Side-chain swaps in a minibinder against 6-carboxy-5,6,7,8-tetrahydropterin synthase

The target is bacterial 6-carboxy-5,6,7,8-tetrahydropterin synthase.

Target sequence: MPKMRIYKEFKFDSAHWLPNVPPTHKCSNMHGHTYIIEIHVEDELDPAFGWVLDYNDLRKTVEPLVDQLDHKVLNEIAGLENPTAEHIALWFWNKIKPELPQLAQVVVKENPTNVCIYSGE

Starting minibinder sequence: HSEREREAFIYLMRTLLAAGEYDRAYEVGKDYLRRNENLSEEEVNLLFNVAMGYKAEGDKKKYREAMDAFLLQSVRLLEQGELEAYRRNQ

Predicted starting complex, target first:
Amino acid sequence: MPKMRIYKEFKFDSAHWLPNVPPTHKCSNMHGHTYIIEIHVEDELDPAFGWVLDYNDLRKTVEPLVDQLDHKVLNEIAGLENPTAEHIALWFWNKIKPELPQLAQVVVKENPTNVCIYSGE
Amino acid sequence: HSEREREAFIYLMRTLLAAGEYDRAYEVGKDYLRRNENLSEEEVNLLFNVAMGYKAEGDKKKYREAMDAFLLQSVRLLEQGELEAYRRNQ
């Protein structure tokens, strides 16, 4: 069976500050981002259904996690006390991977040009 | 908007927030936003403080509304700063 990758995009708006940057850095103050994330799963096609994974199951796994972050101050969420795009990617990975072993990649876009990609390890 | 209007807004918002009058602060902020398009960082932070006031009171609906206003303005402010930096680098 061929191996294929699918993904679904999710969006949330959150506030944060970066506690470890110098006070002159623009991110040292509370500010908001519209985050766009991509959750990639990869596997051989299921021989019965012909898909990698039902997109509904992907949504059902990820949507509650997005809801935990949406309209929140990220720094107040356990594991996101230093809420860089990298730490947000790890937060999603660590919560999704046990539920979806096919998880292959998490992409976190804090804006159109600032993108973090994490593929495990 | 005039400098006096900005100073009056900041003073009033700080006074209301210090008094815990979050409903009044929220309405003052909404009225200010109807008349003023580009807020300073200080003004945007006052909107955040309204949301935090509602959060402390456990008012989830008002918290969500106030956060939405703050997030919208904060994203606009950050985008404007990035656009200005890009133009300087051209």

All structures and outcomes here come from computation, and none has been measured in an experiment.

When you put L78E into the binder, predicted affinity for the target rises. In the starting design, Leu78 on helix 4 rests against the target's His31. Glutamate gives up that contact and forms a hydrogen bond with the target's His33. A carboxylate can accept hydrogen bonds and leucine's side chain cannot, so a polar residue probably makes better use of this histidine-rich surface. L78E is carried forward.

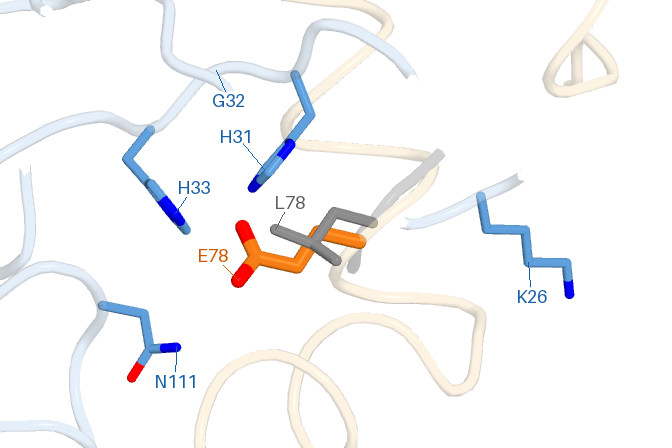
The L78E swap, with the old side chain in gray, the new one in orange, and target residues Lys26, His31, Gly32, His33 and Asn111 in blue. The close-ups each come from a single predicted structure, whose polar contacts are dashed; the text follows the consensus of the predictions, so the two can differ.

Once the E41P mutant is considered, binding is expected to decrease relative to the best design so far. Glu41, on binder helix 3, lies against the target's Asn29 and hydrogen-bonds to it, whereas proline makes no lasting contact with the target. The lost bond is a likely cause, and proline's rigid ring may also disturb the helix. We keep Glu41.

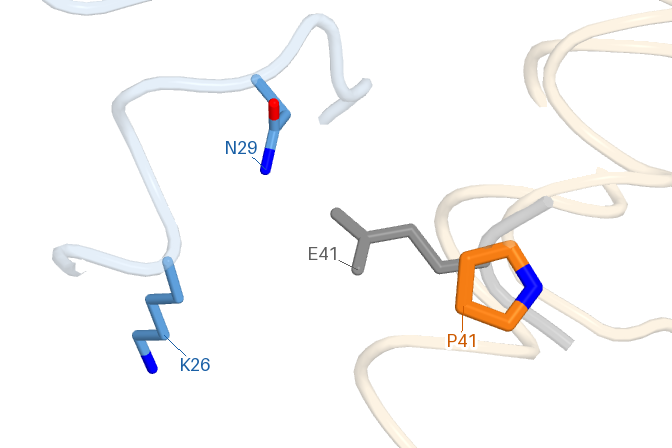
The E41P swap beside target residues Lys26 and Asn29.

For R87L, the predicted binding verdict is neutral. Position 87 lies near the binder's C-terminus on helix 4, and neither arginine nor leucine stays in touch with the target. That is presumably why trading a charge for a hydrophobic group makes so little difference. Arg87 stays.

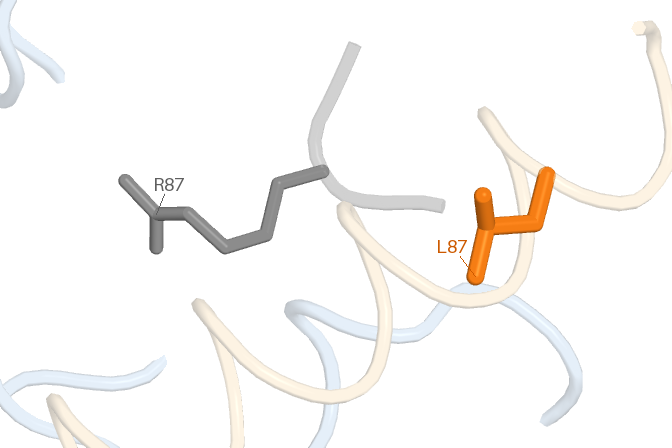
The R87L swap, with the old binder laid onto the new pose and no target residue near enough to draw.

Against the target, the M67F form is predicted to perform better than the best design so far. Met67, on binder helix 4, touches only the target's His71. Phenylalanine keeps that contact and also reaches the target's Asp13, Ser14 and Ala15, which suggests that a flat, rigid ring covers this patch more fully than a slender, flexible chain.

The neighbors adjust too. Binder Met52 now meets target Val73, and binder Phe70 meets target Ala15. Binder Leu71 withdraws from the target's Ser14, Ala15 and His71, all of which the new ring touches, and binder Asp68 comes close to the like charge of target Asp13. The outcome is the net effect of this rearrangement, and M67F is carried forward.

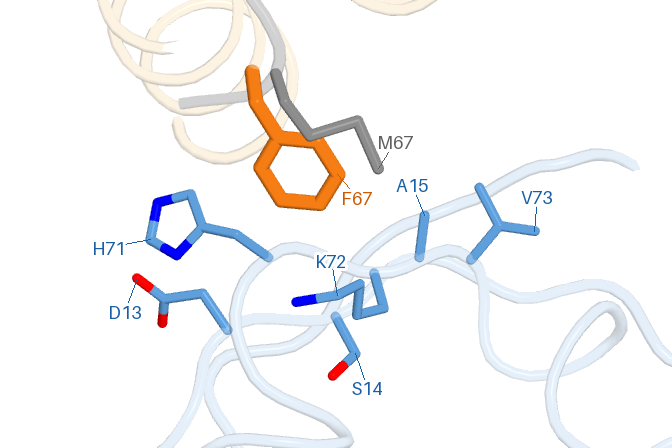
The M67F swap among target residues Asp13, Ser14, Ala15, His71, Lys72 and Val73.

When you put L71I into the binder, modelled affinity rises. The binder's Leu71, on helix 4, sits against the target's Asp13, Gly32 and His33, while isoleucine sits against Asp13, Ser14 and Gly32. Nearby, binder Phe67 picks up target Lys72, and binder Ser74 settles onto target Gly32. Leucine and isoleucine are the same size, so the gain probably comes from shape: branching closer to the backbone may fit the space beside Phe67 better. L71I joins the design.

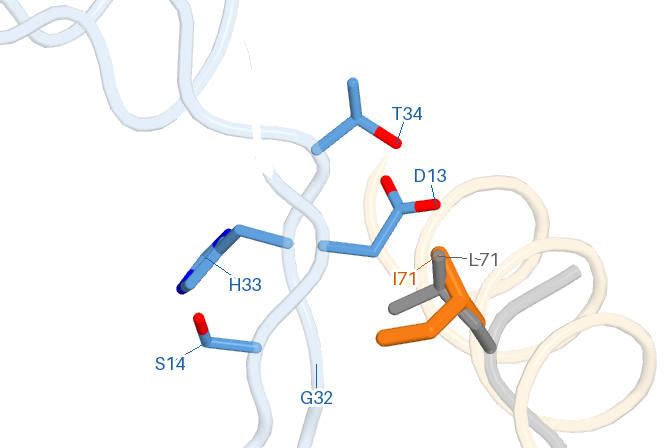
The L71I swap with target residues Asp13, Ser14, Gly32, His33 and Thr34.

With the F67R mutant, binding is expected to decrease sharply relative to the best design so far. The binder's Phe67 spans the target's Asp13, Ser14, Ala15, His71 and Lys72. With arginine there, the binder cannot be placed reliably on the target, so we have no new contacts to interpret. A reasonable inference is that a flexible, charged chain cannot replace the ring's packing and is costly to shield from water. Phe67 remains.

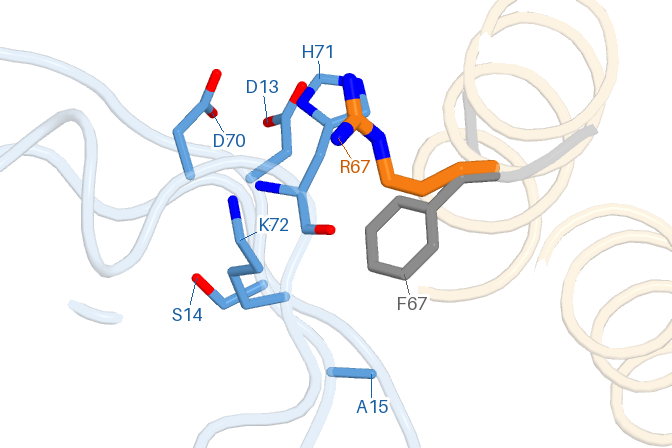
The F67R mutant laid onto the earlier design's pose, with target residues Asp13, Ser14, Ala15, Asp70, His71 and Lys72.

Looking at F70Y, we find a neutral verdict on computed binding. Phe70, on binder helix 4, lies against the target's Ala15, His31 and Gly32. Tyrosine keeps the packing with His31 and hydrogen-bonds to the backbone of Gly32, but lets go of Ala15. Packing is also lost between binder Glu41 and target Asn29, and between binder Phe67 and target Lys72. The new bond and the lost packing appear to roughly cancel, and we keep Phe70.

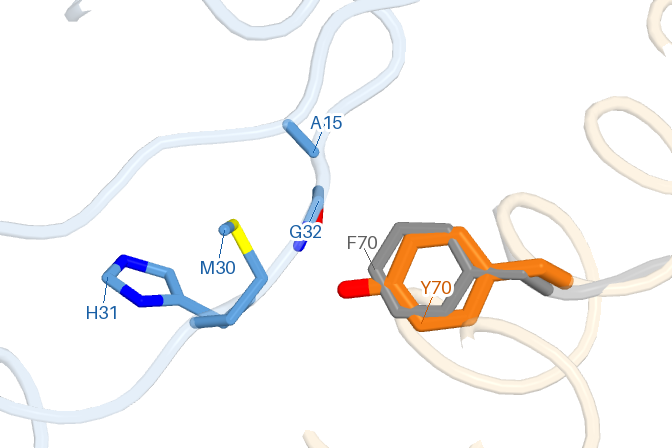
The F70Y swap next to target residues Ala15, Met30, His31 and Gly32.

Against the target, the F67W form is predicted to perform far worse than the best design so far. Phenylalanine at this binder position fits between the target's Asp13 to Ala15 stretch and its His71 and Lys72, but the tryptophan mutant yields no trustworthy bound arrangement. Being aromatic is evidently not enough. Taken with methionine and arginine, the result suggests a space that suits a single uncharged ring and has too little room for a fused pair. The swap is dropped.

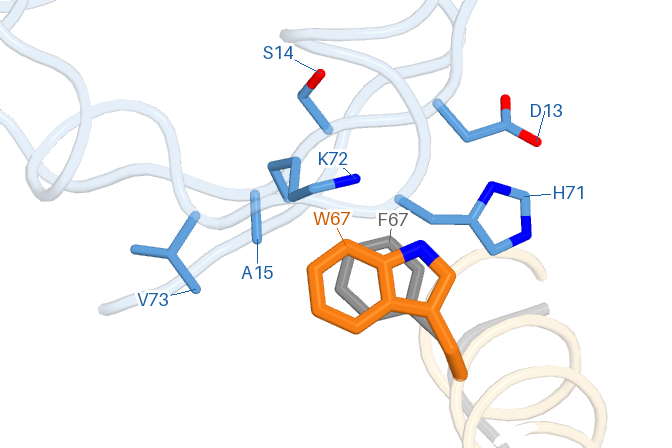
The F67W swap with target residues Asp13, Ser14, Ala15, His71, Lys72 and Val73.

When you put R64D into the binder, predicted affinity holds. Arg64, on binder helix 4, forms a salt bridge with the target's Asp70 and leans on its His71. Aspartate keeps only the His71 contact, and binder Phe67 loses touch with target Lys72. You might expect a penalty for reversing the charge, and the contacts do not explain its absence. Perhaps water competes well for this ion pair, leaving it worth little. Arg64 is retained.

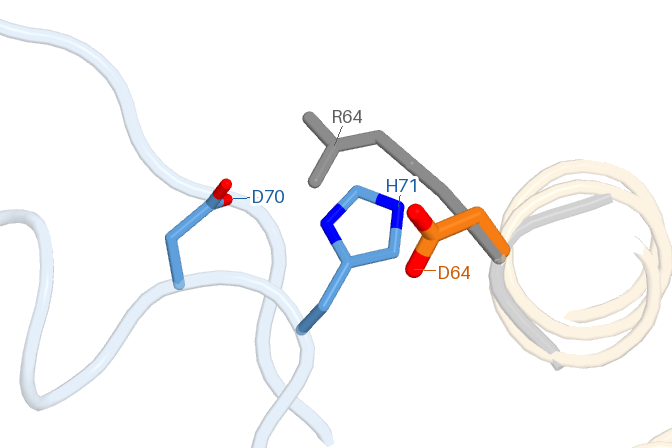
The R64D swap beside target residues Asp70 and His71.

Once we turn to the F48L mutant, binding is expected to decrease relative to the best design so far. From binder helix 3, Phe48 reaches the target's Ala15, Met30 and Val73, a hydrophobic cluster drawn from separate parts of the chain. Leucine reaches only Met30, so it seems too small to span the cluster. A close approach of like charges between binder Glu78 and target Glu110 also disappears, but any relief is apparently not enough to compensate. Phe48 stays.

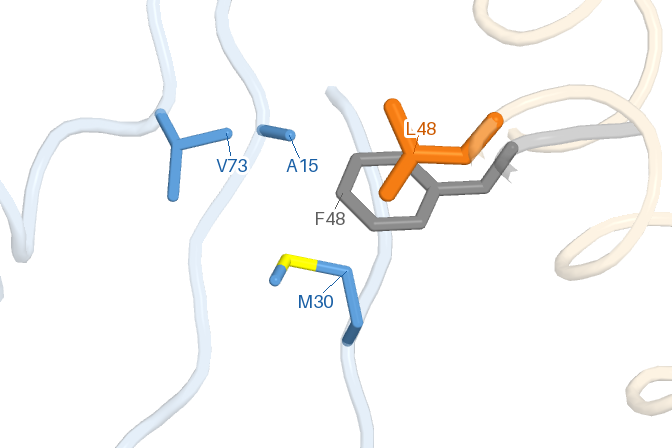
The F48L swap among target residues Ala15, Met30 and Val73.

For K55R, the predicted binding verdict is favorable. Lys55, on binder helix 3, forms a salt bridge with the target's Glu76, and arginine pairs with the same residue. The only other change is that binder Phe67 loses contact with target Lys72, so the contacts alone do not account for the gain. Arginine's longer reach and planar guanidinium group may give the pair a better geometry. K55R is carried forward.

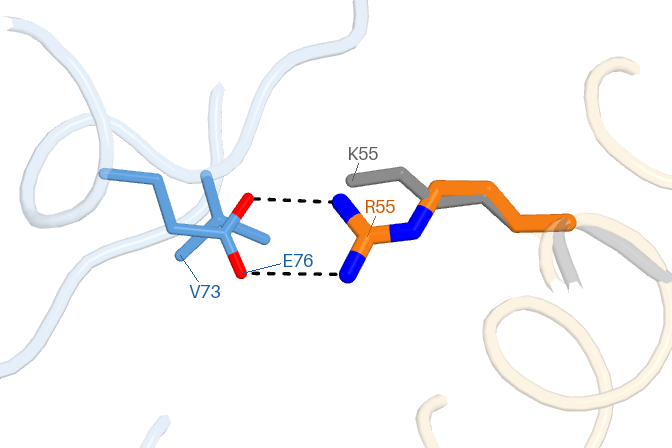
The K55R swap with target residues Val73 and Glu76.

Against the target, the S74A form is computed to perform worse than the best design so far. Ser74, on binder helix 4, touches the target's Gly32 and hydrogen-bonds to its backbone. Alanine still touches Gly32 but has no hydroxyl to make the bond. Since no other contact changes, this is fairly clean evidence that the hydrogen bond contributes in the model. We keep Ser74.

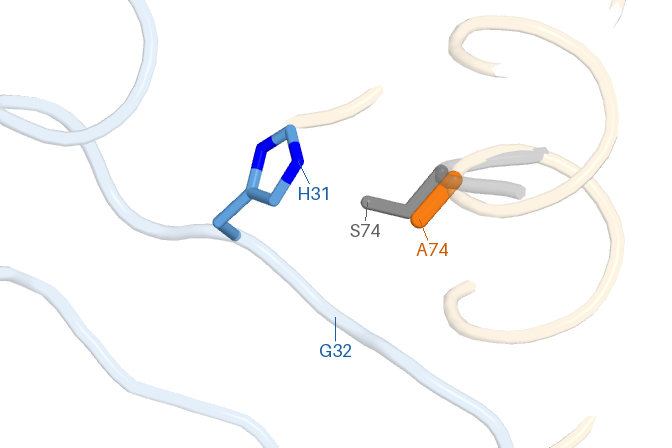
The S74A swap beside target residues His31 and Gly32.

When you put I71R into the binder, predicted affinity falls steeply. The binder's Ile71 nestles against the target's Asp13, Ser14, Gly32 and His33. Arginine keeps all of these but Ser14, and adds a salt bridge with Asp13 and a hydrogen bond to the target's Thr34. Elsewhere, binder Phe70 gains target Met30, binder Phe48 loses target Ala15, and binder Glu78 is no longer close to target Glu110.

These contacts look respectable and do not explain so large a fall. One possibility is that fitting a long, charged side chain into this space and stripping away its water cost more than the new bonds repay. Ile71 remains.

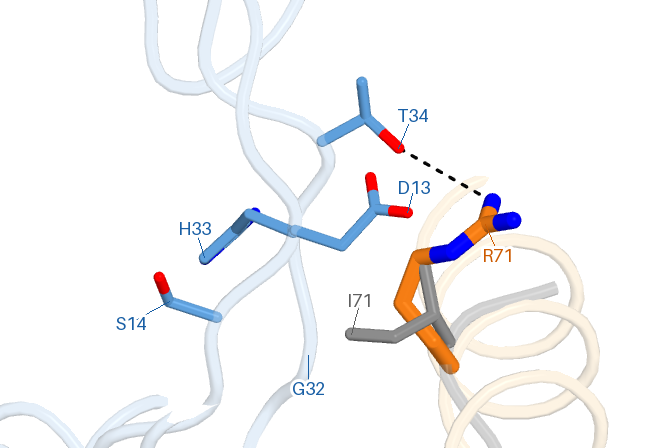
The I71R swap with target residues Asp13, Ser14, Gly32, His33 and Thr34.

With the E82D mutant, binding is expected to stay level with the best design so far. Glu82, on binder helix 4, only grazes the target's Asn111, Thr113 and Asn114. The shorter aspartate forms a salt bridge with the target's Lys26 instead. The position seems to lie at the rim of the interface, where an ion pair exposed to water often adds little. Glu82 is retained.

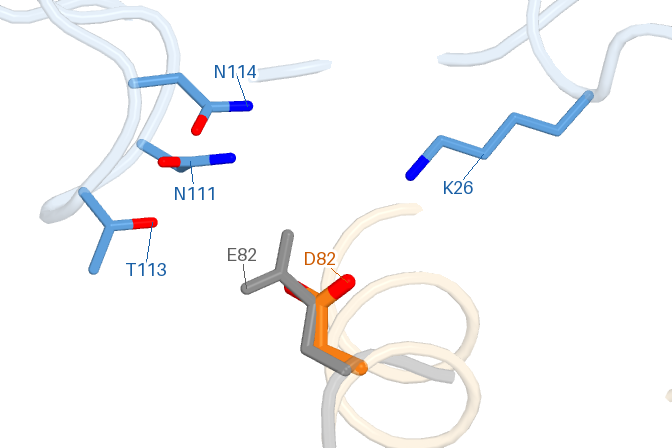
The E82D swap near target residues Lys26, Asn111, Thr113 and Asn114.

Looking at D68P, we find a strongly unfavorable verdict on predicted binding. The binder's Asp68 hydrogen-bonds to the target's His71, although it also sits near the negative charge of the target's Asp13. Proline removes that repulsion but loses the bond and merely brushes His71. It also lacks the backbone amide hydrogen that a helix relies on, and here it falls within helix 4, right beside Phe67. A distorted helix could well add to the cost of the lost bond, though this mutant cannot separate the two effects. Asp68 stays.

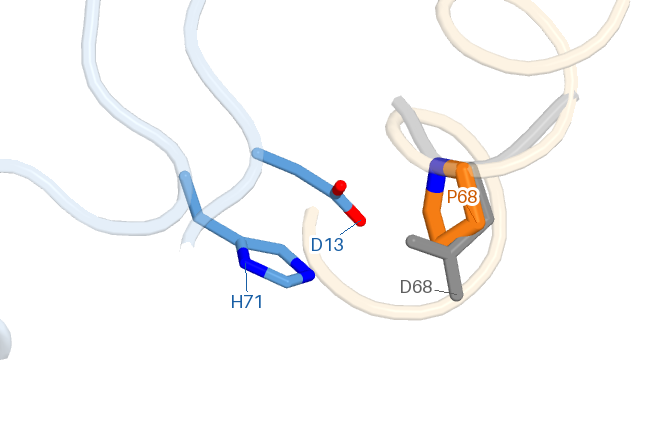
The D68P swap beside target residues Asp13 and His71.

Against the target, the F70S form is predicted to perform worse than the best design so far. The ring of binder Phe70 covers the target's Ala15, His31 and Gly32, while serine holds no stable contact. Binder Phe48 picks up target His31 and Gly32 but leaves Val73, and the salt bridge from binder Arg64 to target Asp70 is lost. Since tyrosine is tolerated here and serine is not, the bulk of the ring is probably what matters. We keep Phe70.

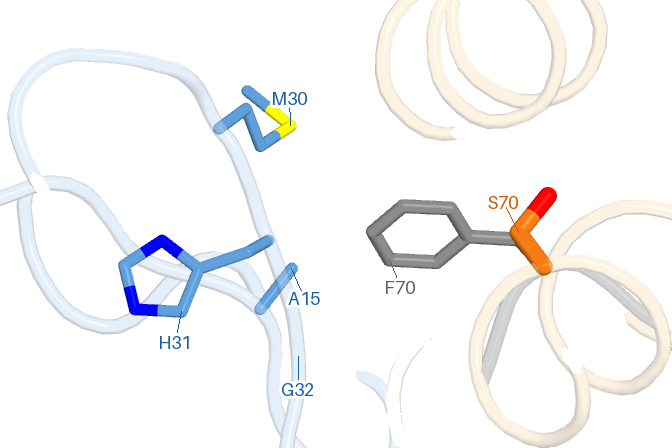
The F70S swap with target residues Ala15, Met30, His31 and Gly32.

The best design overall carries L78E, M67F, L71I and K55R. It is predicted to bind far better than the starting design, and its interface is modelled with confidence.

Final sequence: HSEREREAFIYLMRTLLAAGEYDRAYEVGKDYLRRNENLSEEEVNLLFNVAMGYRAEGDKKKYREAFDAFILQSVRLEEQGELEAYRRNQ

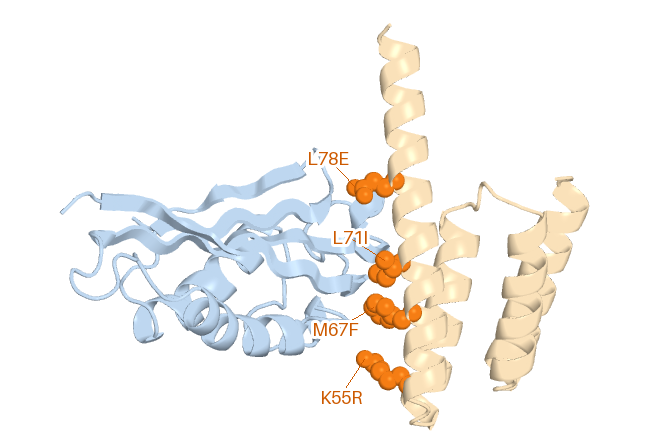
The whole final complex, with the target in pale blue, the binder in pale orange and the side chains that differ from the start as orange spheres.

What, then, does this target want from a binder? The predictions favor a closely fitted hydrophobic center presented by helices 3 and 4. Binder position 67 prefers phenylalanine against the target's Ser14, Ala15 and His71, and binder position 71 prefers isoleucine against the target's Asp13, Ser14, Gly32 and His33. Phenylalanine at binder position 48 spans the target's Ala15, Met30 and Val73, while binder position 70 takes either phenylalanine or tyrosine over the target's His31.

Around that center, the predictions favor well-placed polar groups on the binder: Glu41 for target Asn29, Arg55 for target Glu76, Asp68 for target His71, and Ser74 for the backbone of target Gly32. Glutamate is preferred to leucine at binder position 78, although its partner shifts, and in the final model it bonds to target Asn111 while lying near Glu110. The swaps tried at binder positions 64, 82 and 87 make little difference, even when they make or break a salt bridge.

The changes with the largest predicted cost, and so the ones most worth avoiding in the binder, are arginine at 67 or 71, tryptophan at 67 and proline at 68. The predictions also weigh against replacing the rings at 48 and 70 with smaller side chains, removing the hydroxyl at 74, and putting proline at 41.